The target was a protein containing a DUF3168 domain, a domain of unknown function, and the sequence used may be only part of the full protein. Its binding site lay across several β-strands and neighbouring loops, with a helix at the edge.

Target sequence: MTLSDIRDYIETLTQGTVYVGPIPDKPEKIVGVYNSKHQHVYKVAIGGPQLESYGTKYVTLLVHWNKSQRETEKAGKALFEAVRATRNATVNDETIKFILPVYELQDIGVDDFGIYEMVIELAVIFEKKGNKDEE

The starting design was a 93-residue minibinder: DSVLEEIIEKLKEVSRENNADFYFEGSPYTYFILISKGDVEVAFQFSVEGDEVEVTSVYDLGDYSEELEDLLKKKPISAEEFLKEVIKLIKKL

Computed backbone of the complex, before any changes:
């Protein structure tokens, strides 16, 4: 499961243009897909490796929308609800089982160009294929 | 946190005893459990405050939607009662 796989899936959920990594600052209706800095899990207190049927990818979505806070909030909420409703989505021969919000939808205000932004922090739970098959 | 640790350790143990796979993922504010046996998968998201649990989302990839929806309706629920309900679910898989 790569960021490009996740970008391809997010493209199906929004009318914005979706980028992996750095986004252009001036165009409106952009969604950036990043590796999240919140890759820590609370495994220390519980210990041991988990079963290898599933994996987790931590992803940040930056909703870089337009000069209207109201329209940006609507776009951010729409994408937030769409991702959390994900069930067994297939993209590029990958299977996304669930997408979990790590935080509530975050309004981070306006950038230097007057563009309003929202942040969505996600844990993407995916199925590891080939775990049962010998190749 | 000791309440979360007790929940996870107990559910992991019970899942193993019932030949079910147990997957746990957590963040600073929310926790996720996925339990699977054969083709049946059930999952839920919850938070812990003190000795109380709030189930915030349920996911059903099988025929256990009634049991999972009952967990959503029990807000808040004690950690002890939450464990009992999830253990009951594991034993039905």
């Amino acid at each position: 499961m790569t960021l490009s796989d996740i970008r391809d899936y997010i493209e199906t959920l929004t009318q914005g243009t979706v980028y992996v990594g750095p986004i252009p600052d001036k165009p409106e209706k952009i969604v950036g897909v990043y590796n999240s800095k919140h890759q820590h899990v609370y495994k220390v207190a519980i210990g041991g490796p988990q079963l290898e049927s599933y994996g987790t990818k931590y992803v940040t979505l930056l909703v870089h929308w337009n000069k209207s806070q109201r329209e940006t909030e609507k776009a951010g909420k729409a994408l937030f609800e769409a991702v959390r409703a994900t069930r067994n989505a297939t993209v590029n021969d990958e299977t996304i089982k669930f997408i979990l919000p790590v935080y509530e939808l975050q309004d981070i205000g306006v950038d230097d160009f007057g563009i309003y932004e929202m942040v969505i922090e996600l844990a993407v739970i995916f199925e590891k294929k080939g775990n049962k098959d010998e190749e | 946190d000791s309440v979360l640790e007790e929940i996870i350790e107990k559910l992991k143990e019970v899942s193993r005893e019932n030949n079910a796979d147990f997957y746990f993922e957590g963040s600073p504010y929310t926790y996720f459990i996925l339990i699977s046996k054969g083709d049946v998968e059930v999952a839920f998201q919850f938070s812990v405050e003190g000795d109380e649990v709030e189930v915030t989302s349920v996911y059903d990839l099988g025929d256990y939607s009634e049991e999972l929806e009952d967990l959503l309706k029990k807000k808040p629920i004690s950690a002890e009662e939450f464990l009992k309900e999830v253990i009951k679910l594991i034993k039905k898989l």

All the structures and binding outcomes described here were computational predictions, not experimental measurements.

At the start, the binder's four-stranded sheet faced the target. Binder Y23, F32 and L34 covered a patch formed by target Y54, F98, L100 and I125, while binder E25 hydrogen-bonded to target Y58 and binder E41 formed a salt bridge with target K97. The binder's first helix rested against target I46 and G47. Each round altered the running best and was compared with it.

## Round 1: S57G

With S57G, the design ranked about the same and was not kept. Binder S57, in the fourth strand, had only grazed target R84, and glycine made no lasting contact. Binder F32 and A43 also lost touch with target F98, and binder I8 with target I46, at no evident cost.

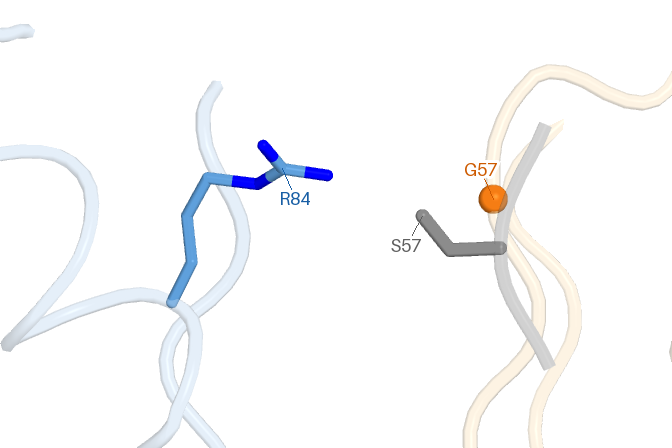
S57G near target R84, with the old side chain in gray, the new one in orange and target residues in blue. Each close-up shows one of several predicted models, with close polar atoms joined by dashes; only those that persist from model to model count as bonds in the text.

## Round 2: Q45E

Q45E left the ranking essentially unchanged and was set aside. In the binder's third strand, Q45 had hydrogen-bonded to the backbone of target P101. Glutamate, which lacks the amide donor, lay against target L100 instead. Binder P28 and Y29 gained contacts with target Y103 and E104, respectively, perhaps offsetting the lost bond.

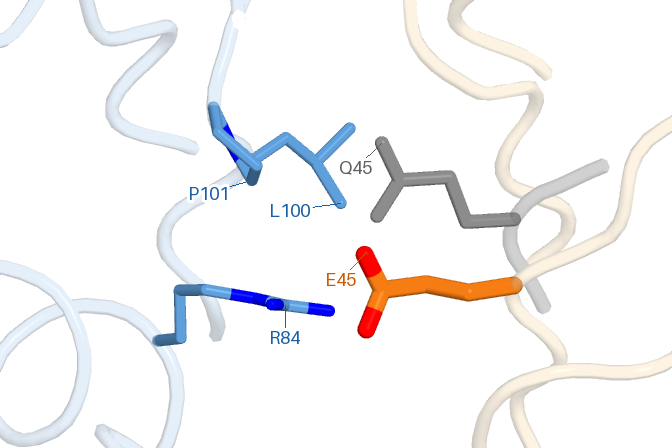
Q45E with target R84, L100 and P101.

## Round 3: G26A and Q45E

Together, G26A and Q45E ranked worse. Binder G26, in the first strand, had sat within light contact of target H40, V41 and Y58. The variant could not be placed reliably on the target. Since Q45E alone had been harmless, alanine was the likely cause, perhaps because its methyl group lacked room or the backbone needed glycine's flexibility.

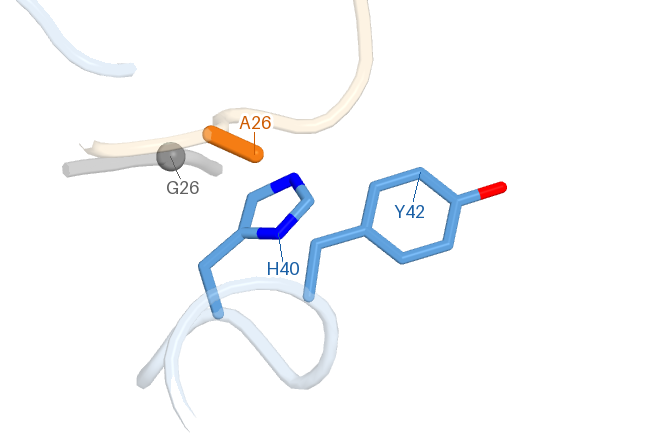
G26A beside target H40 and Y42.

## Round 4: Y29L and Q45E

The pair Y29L and Q45E ranked far better and became the running best. In the binder's loop between the first two strands, Y29 had touched only target Y103, whereas leucine nestled along target P101, V102, Y103 and E104. Binder E45 again met target L100. Elsewhere, binder D21 gained a hydrogen bond to target S53, and binder Y23 gained one to the backbone of target T56.

Comparison with round 2 pointed to Y29L as the decisive change, at least alongside E45. The compact, nonpolar leucine probably fitted this target loop more closely than a long aromatic ring could.

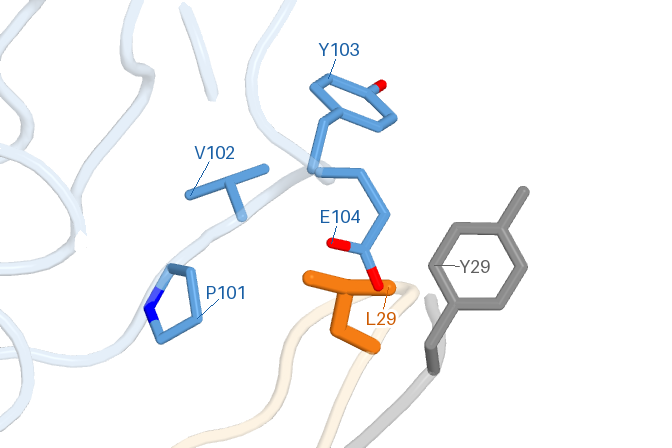
Y29L against target P101, V102, Y103 and E104, with the old binder laid onto the new pose.

## Round 5: E9D and F24G

Combining E9D with F24G gave a design that ranked worse. Binder E9, in the first helix, had leaned on target I46, and the shorter aspartate no longer reached it. Binder F24, in the first strand, had met target Y42 in this model, while glycine merely brushed target I46. Both changes withdrew surface from the same target loop, and their effects could not be separated.

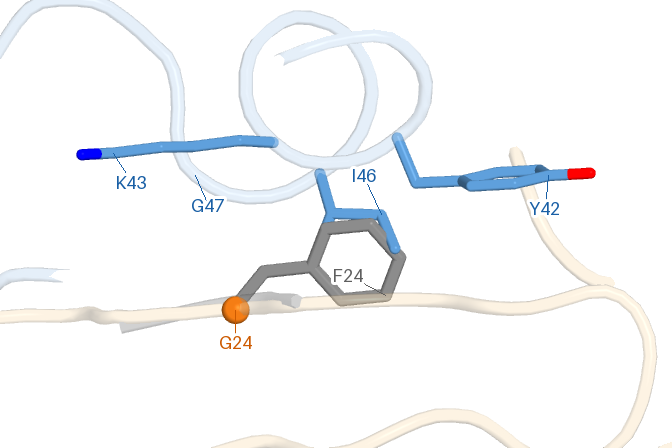
F24G near target Y42, K43, I46 and G47.

## Round 6: R16S and Y23L

The variant carrying R16S and Y23L ranked worse. Binder position 16, in the first helix, made no persistent contact with either side chain. Binder Y23, in the first strand, had lain against target E52, Y54, G55 and I125 and hydrogen-bonded to target T56. Leucine kept Y54 and I125 and reached target L51, but lost the rest. Binder E25 also lost contact with target L100, as did binder S27 and P28 with target P101 and V102, respectively. Y23L was the likelier cause, although it was not tested alone.

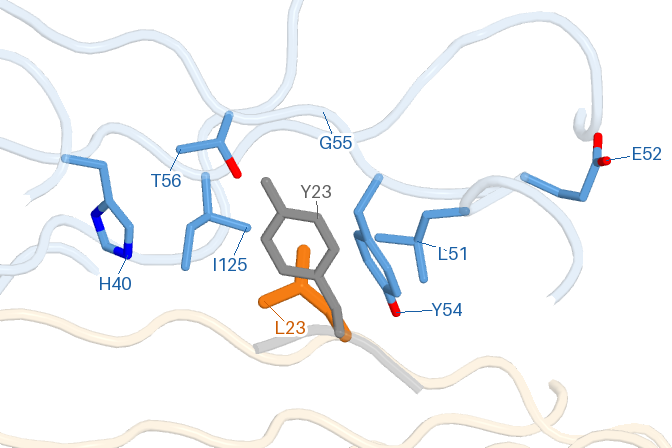
Y23L among target L51, E52, Y54, G55, T56 and I125.

## Round 7: Y23F

Y23F ranked level with the running best, which stayed in place. Phenylalanine preserved the binder's contacts with target Y54 and I125 but gave up the others, including the hydrogen bonds to target T56. Those bonds therefore seemed dispensable. Read beside round 6, this suggested that the aromatic ring mattered more than its hydroxyl group.

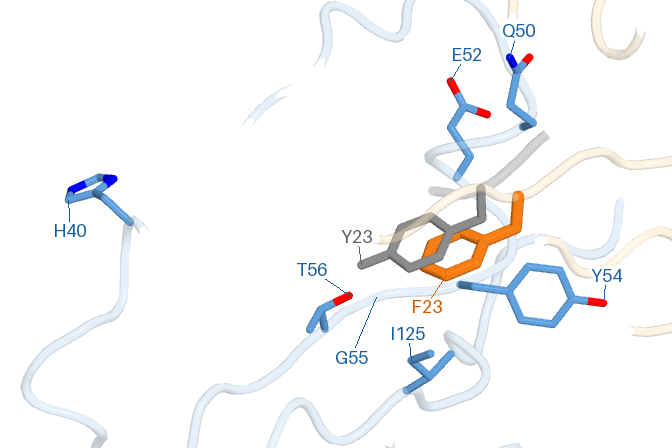
Y23F with target Y54, G55, T56 and I125.

## Round 8: Y59F

The ranking hardly moved with Y59F, and the change was dropped. Binder Y59, in the fourth strand, had rested on target R87 and F98, while phenylalanine met target R87 and N88. Binder E45 also gained a salt bridge to target R84. The hydroxyl group apparently contributed little.

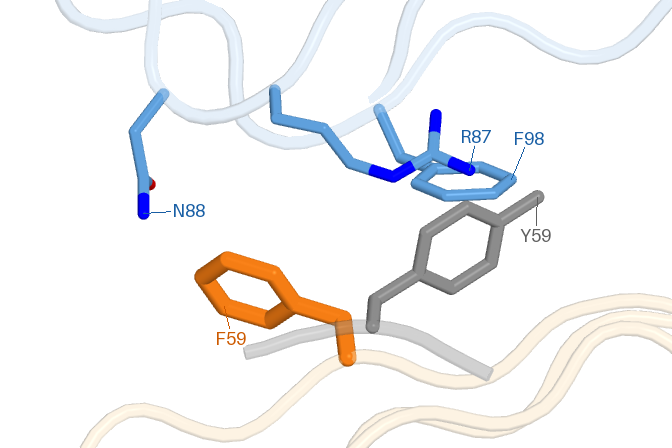
Y59F near target R87, N88 and F98.

## Round 9: L29D

With L29D, the design ranked far worse. Binder L29 had fitted along target P101 through E104, but with aspartate no dependable binding arrangement emerged. Aspartate is branched like leucine, yet charged and costly to remove from water. It probably suited neither the nonpolar surface of this loop nor the nearby negative charge of target E104.

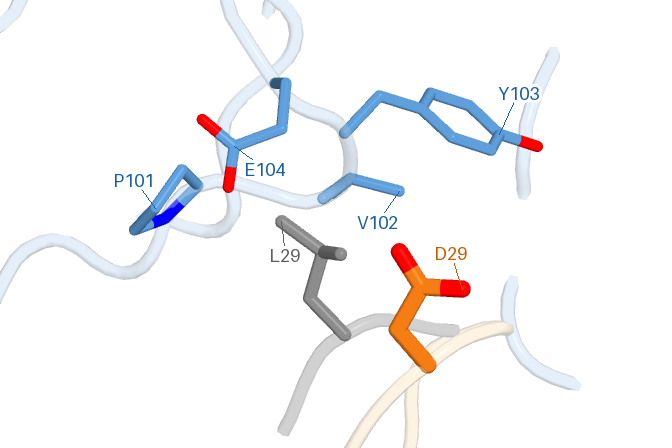
L29D with target P101, V102, Y103 and E104.

## Round 10: S27T

S27T ranked better and was carried forward. Binder S27, at the end of the first strand, had hydrogen-bonded to the backbone of target P101 and touched target V102. Threonine retained both interactions and added packing against target L100 and P101, while binder E45 formed a salt bridge with target R84. The extra methyl group plausibly filled nonpolar space without sacrificing the hydroxyl, and threonine also tends to favor strands.

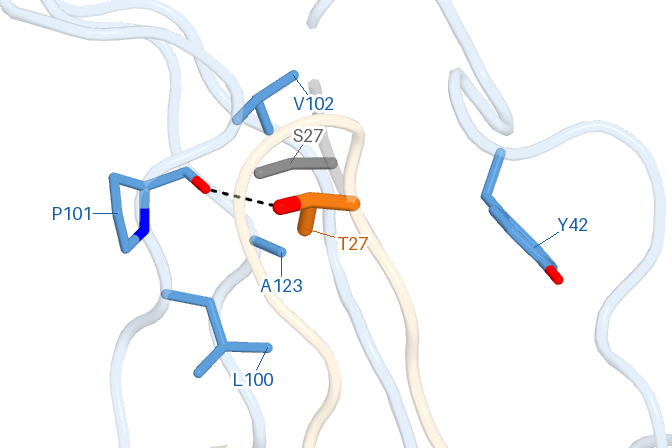
S27T against target L100, P101 and V102.

## Round 11: E5W and F24I

When E5W and F24I were combined, the design ranked worse. Binder E5, in the first helix, had touched target I46, but tryptophan found no stable partner. Binder F24, which only skimmed I46 in this model, gave way to an isoleucine against target V44. Binder T30 also lost contact with target L100. Added hydrophobic bulk at position 5 had bought no interface, though either change could have caused the decline.

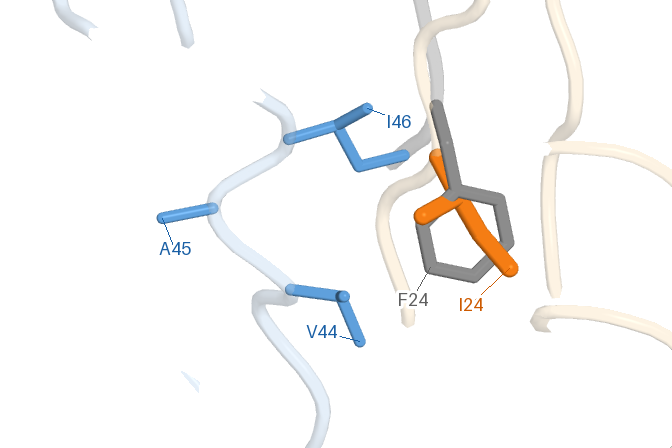
F24I near target V44, A45 and I46.

## Round 12: E5K

E5K ranked much as the running best did and was not adopted. Lysine only glanced off target I46, where binder E5 had lain, while binder F24 moved closer to I46. Other small contacts came and went. Tolerance of a charge reversal suggested that binder position 5 had no important electrostatic role.

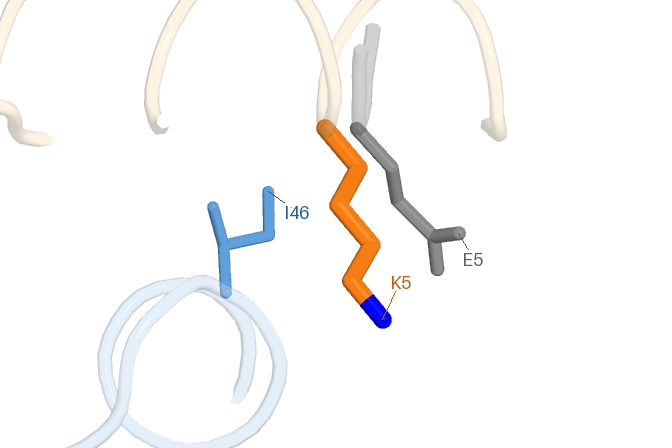
E5K beside target I46.

## Round 13: F24W and V58I

F24W with V58I made no real difference to the ranking, and neither was retained. In place of binder F24's faint contact with target I46, tryptophan spread across target Y42, K43 and I46, with a backbone hydrogen bond to K43. Binder position 58, in the fourth strand, had no sustained contact before or after. The target loop accommodated a larger ring, but more contact did not bring a better prediction.

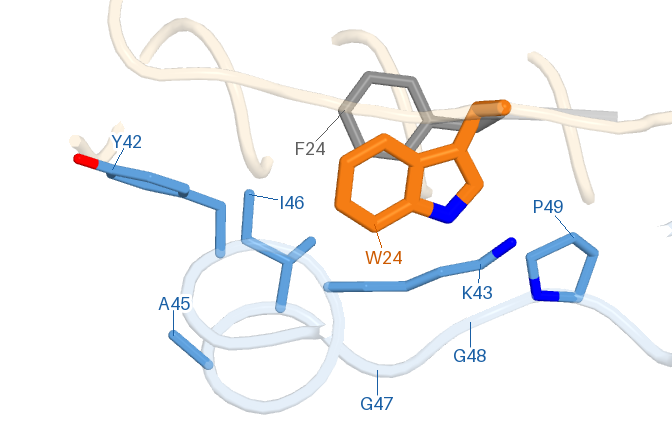
F24W along target Y42, K43 and I46.

## Round 14: Y59S and D60S

The double change Y59S and D60S ranked better and became the running best. In this comparison, binder Y59 had touched and hydrogen-bonded to target N88, while serine only brushed target R87, N88 and F98. Neighbouring binder position 60 stayed clear of the target with either residue.

Binder E41 lost a hydrogen bond to target Y54, but it also no longer sat close to the like-charged target E127. Relief of that repulsion may have helped. The contacts did not fully explain the gain, and neither serine could be credited alone.

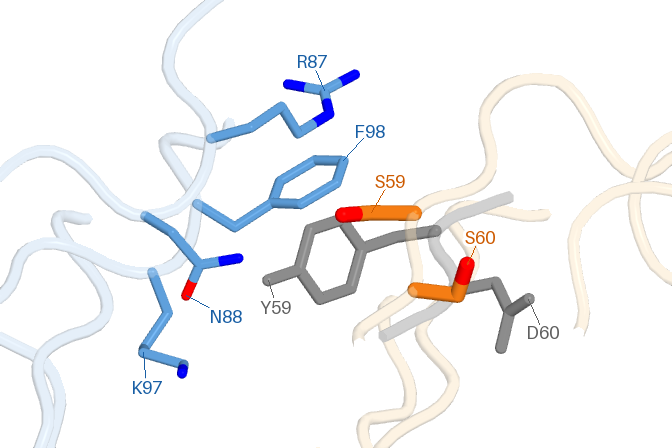
Y59S and D60S near target R87, N88, K97 and F98.

## Round 15: E5T

After E5T the design ranked about the same, so glutamate remained. Neither side chain held a contact with the target in this comparison. Binder E25 and G26 gained interactions with target Y58, without a clear benefit. As in round 12, binder position 5 appeared peripheral.

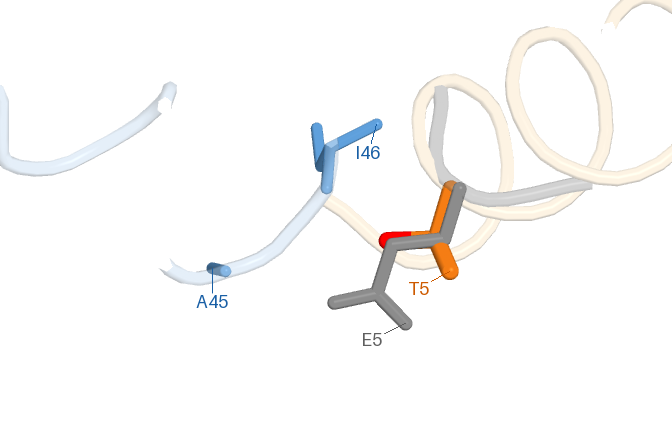
E5T near target A45 and I46.

## Round 16: R16K

R16K ranked on a par with the running best and was not kept. The change preserved a positive charge in the binder's first helix, and neither residue engaged the target consistently. A conservative exchange outside the interface would be expected to matter little.

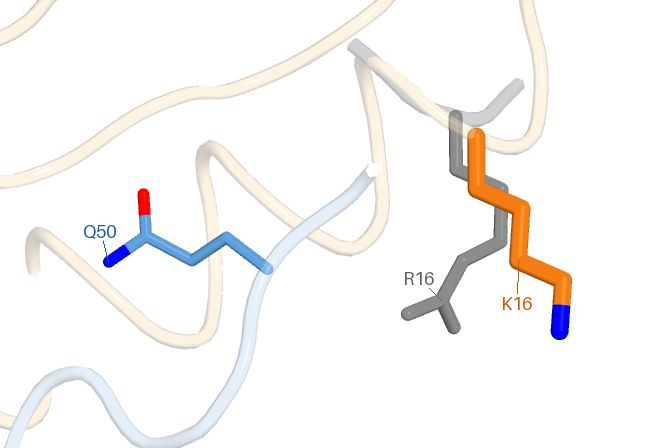
R16K near target Q50.

## Round 17: F24Y and D39K

Pairing F24Y with D39K left the ranking where it was, and the running best stood. Tyrosine kept binder F24's contact with target V44 and added target I46. Binder position 39, in a loop, remained away from the target with either charge. Binder V58 gained a backbone hydrogen bond to target R87, and binder T30 reached target P101. Again, another aromatic residue at position 24 seemed acceptable without offering an advantage.

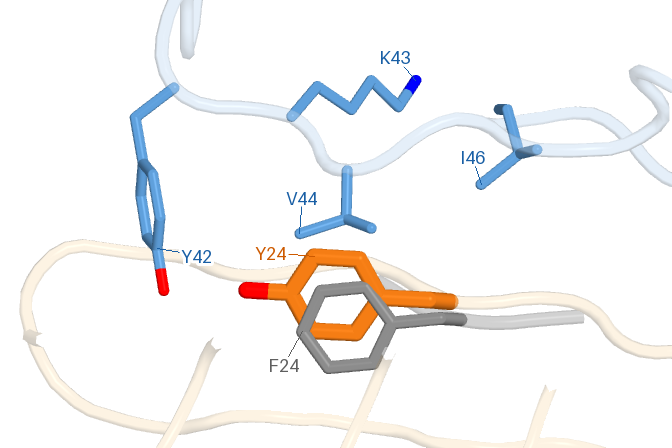
F24Y beside target Y42, K43, V44 and I46.

## Round 18: E25S and E41W

The design with E25S and E41W ranked far worse. Binder E25, in the first strand, had hydrogen-bonded to target T56 and Y58 and lain against T56 and target L100. Binder E41, in the third strand, had formed the salt bridge with target K97. The variant's position on the target was too uncertain to assign contacts. Serine was probably too short to replace E25, and tryptophan could not form a salt bridge, but the share due to each change remained unknown.

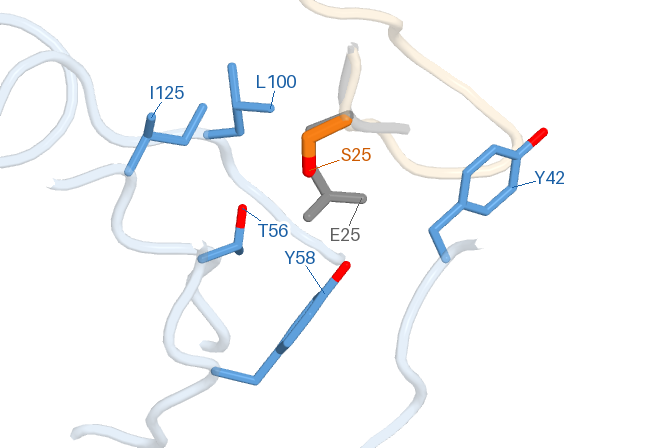
E25S near target T56, Y58 and L100, with the variant laid onto the earlier design's pose.

## The final design

The best design overall came from round 14 and carried S27T, Y29L, Q45E, Y59S and D60S. It ranked far better than the start, and its interface was predicted with confidence.

Final sequence: DSVLEEIIEKLKEVSRENNADFYFEGTPLTYFILISKGDVEVAFEFSVEGDEVEVTSVSSLGDYSEELEDLLKKKPISAEEFLKEVIKLIKKL

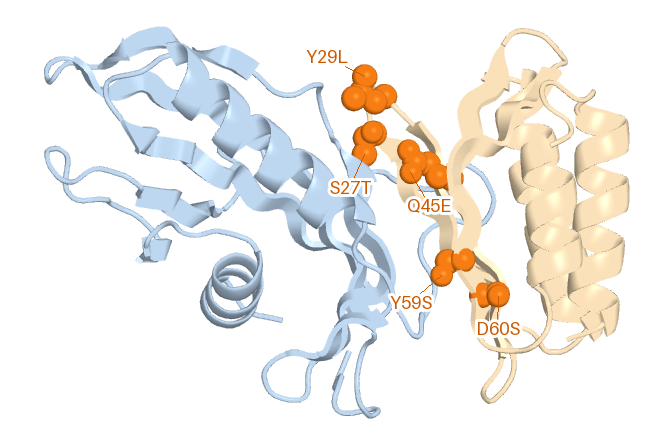
The final complex, with the target in pale blue, the binder in pale orange and side chains that differ from the start as orange spheres.

The predictions favored a binder sheet that covered the target's nonpolar surface closely. The clearest preferences lay along target L100 through E104: leucine at binder position 29, and threonine at 27, which combined a bond to the target backbone with nonpolar packing. An aromatic residue at binder position 23 suited target Y54 and I125. Binder F32 and L34, which were never varied, covered the adjoining patch around target Y54, F98 and L100.

Around this core, the favored design kept binder E25 bonded to target T56 and Y58, and binder E41 paired with target K97. Binder E45 paired with target R84, although that change alone had been neutral. Aromatic residues were tolerated at binder position 24, facing the target loop from Y42 to I46, and serines at binder positions 59 and 60 were favored as a pair.

The predictions argued against aspartate at binder position 29, against enlarging binder G26, and against replacing E25 and E41 together. Nonaromatic residues at binder positions 23 and 24 also looked unfavorable, though they were tested only alongside other changes.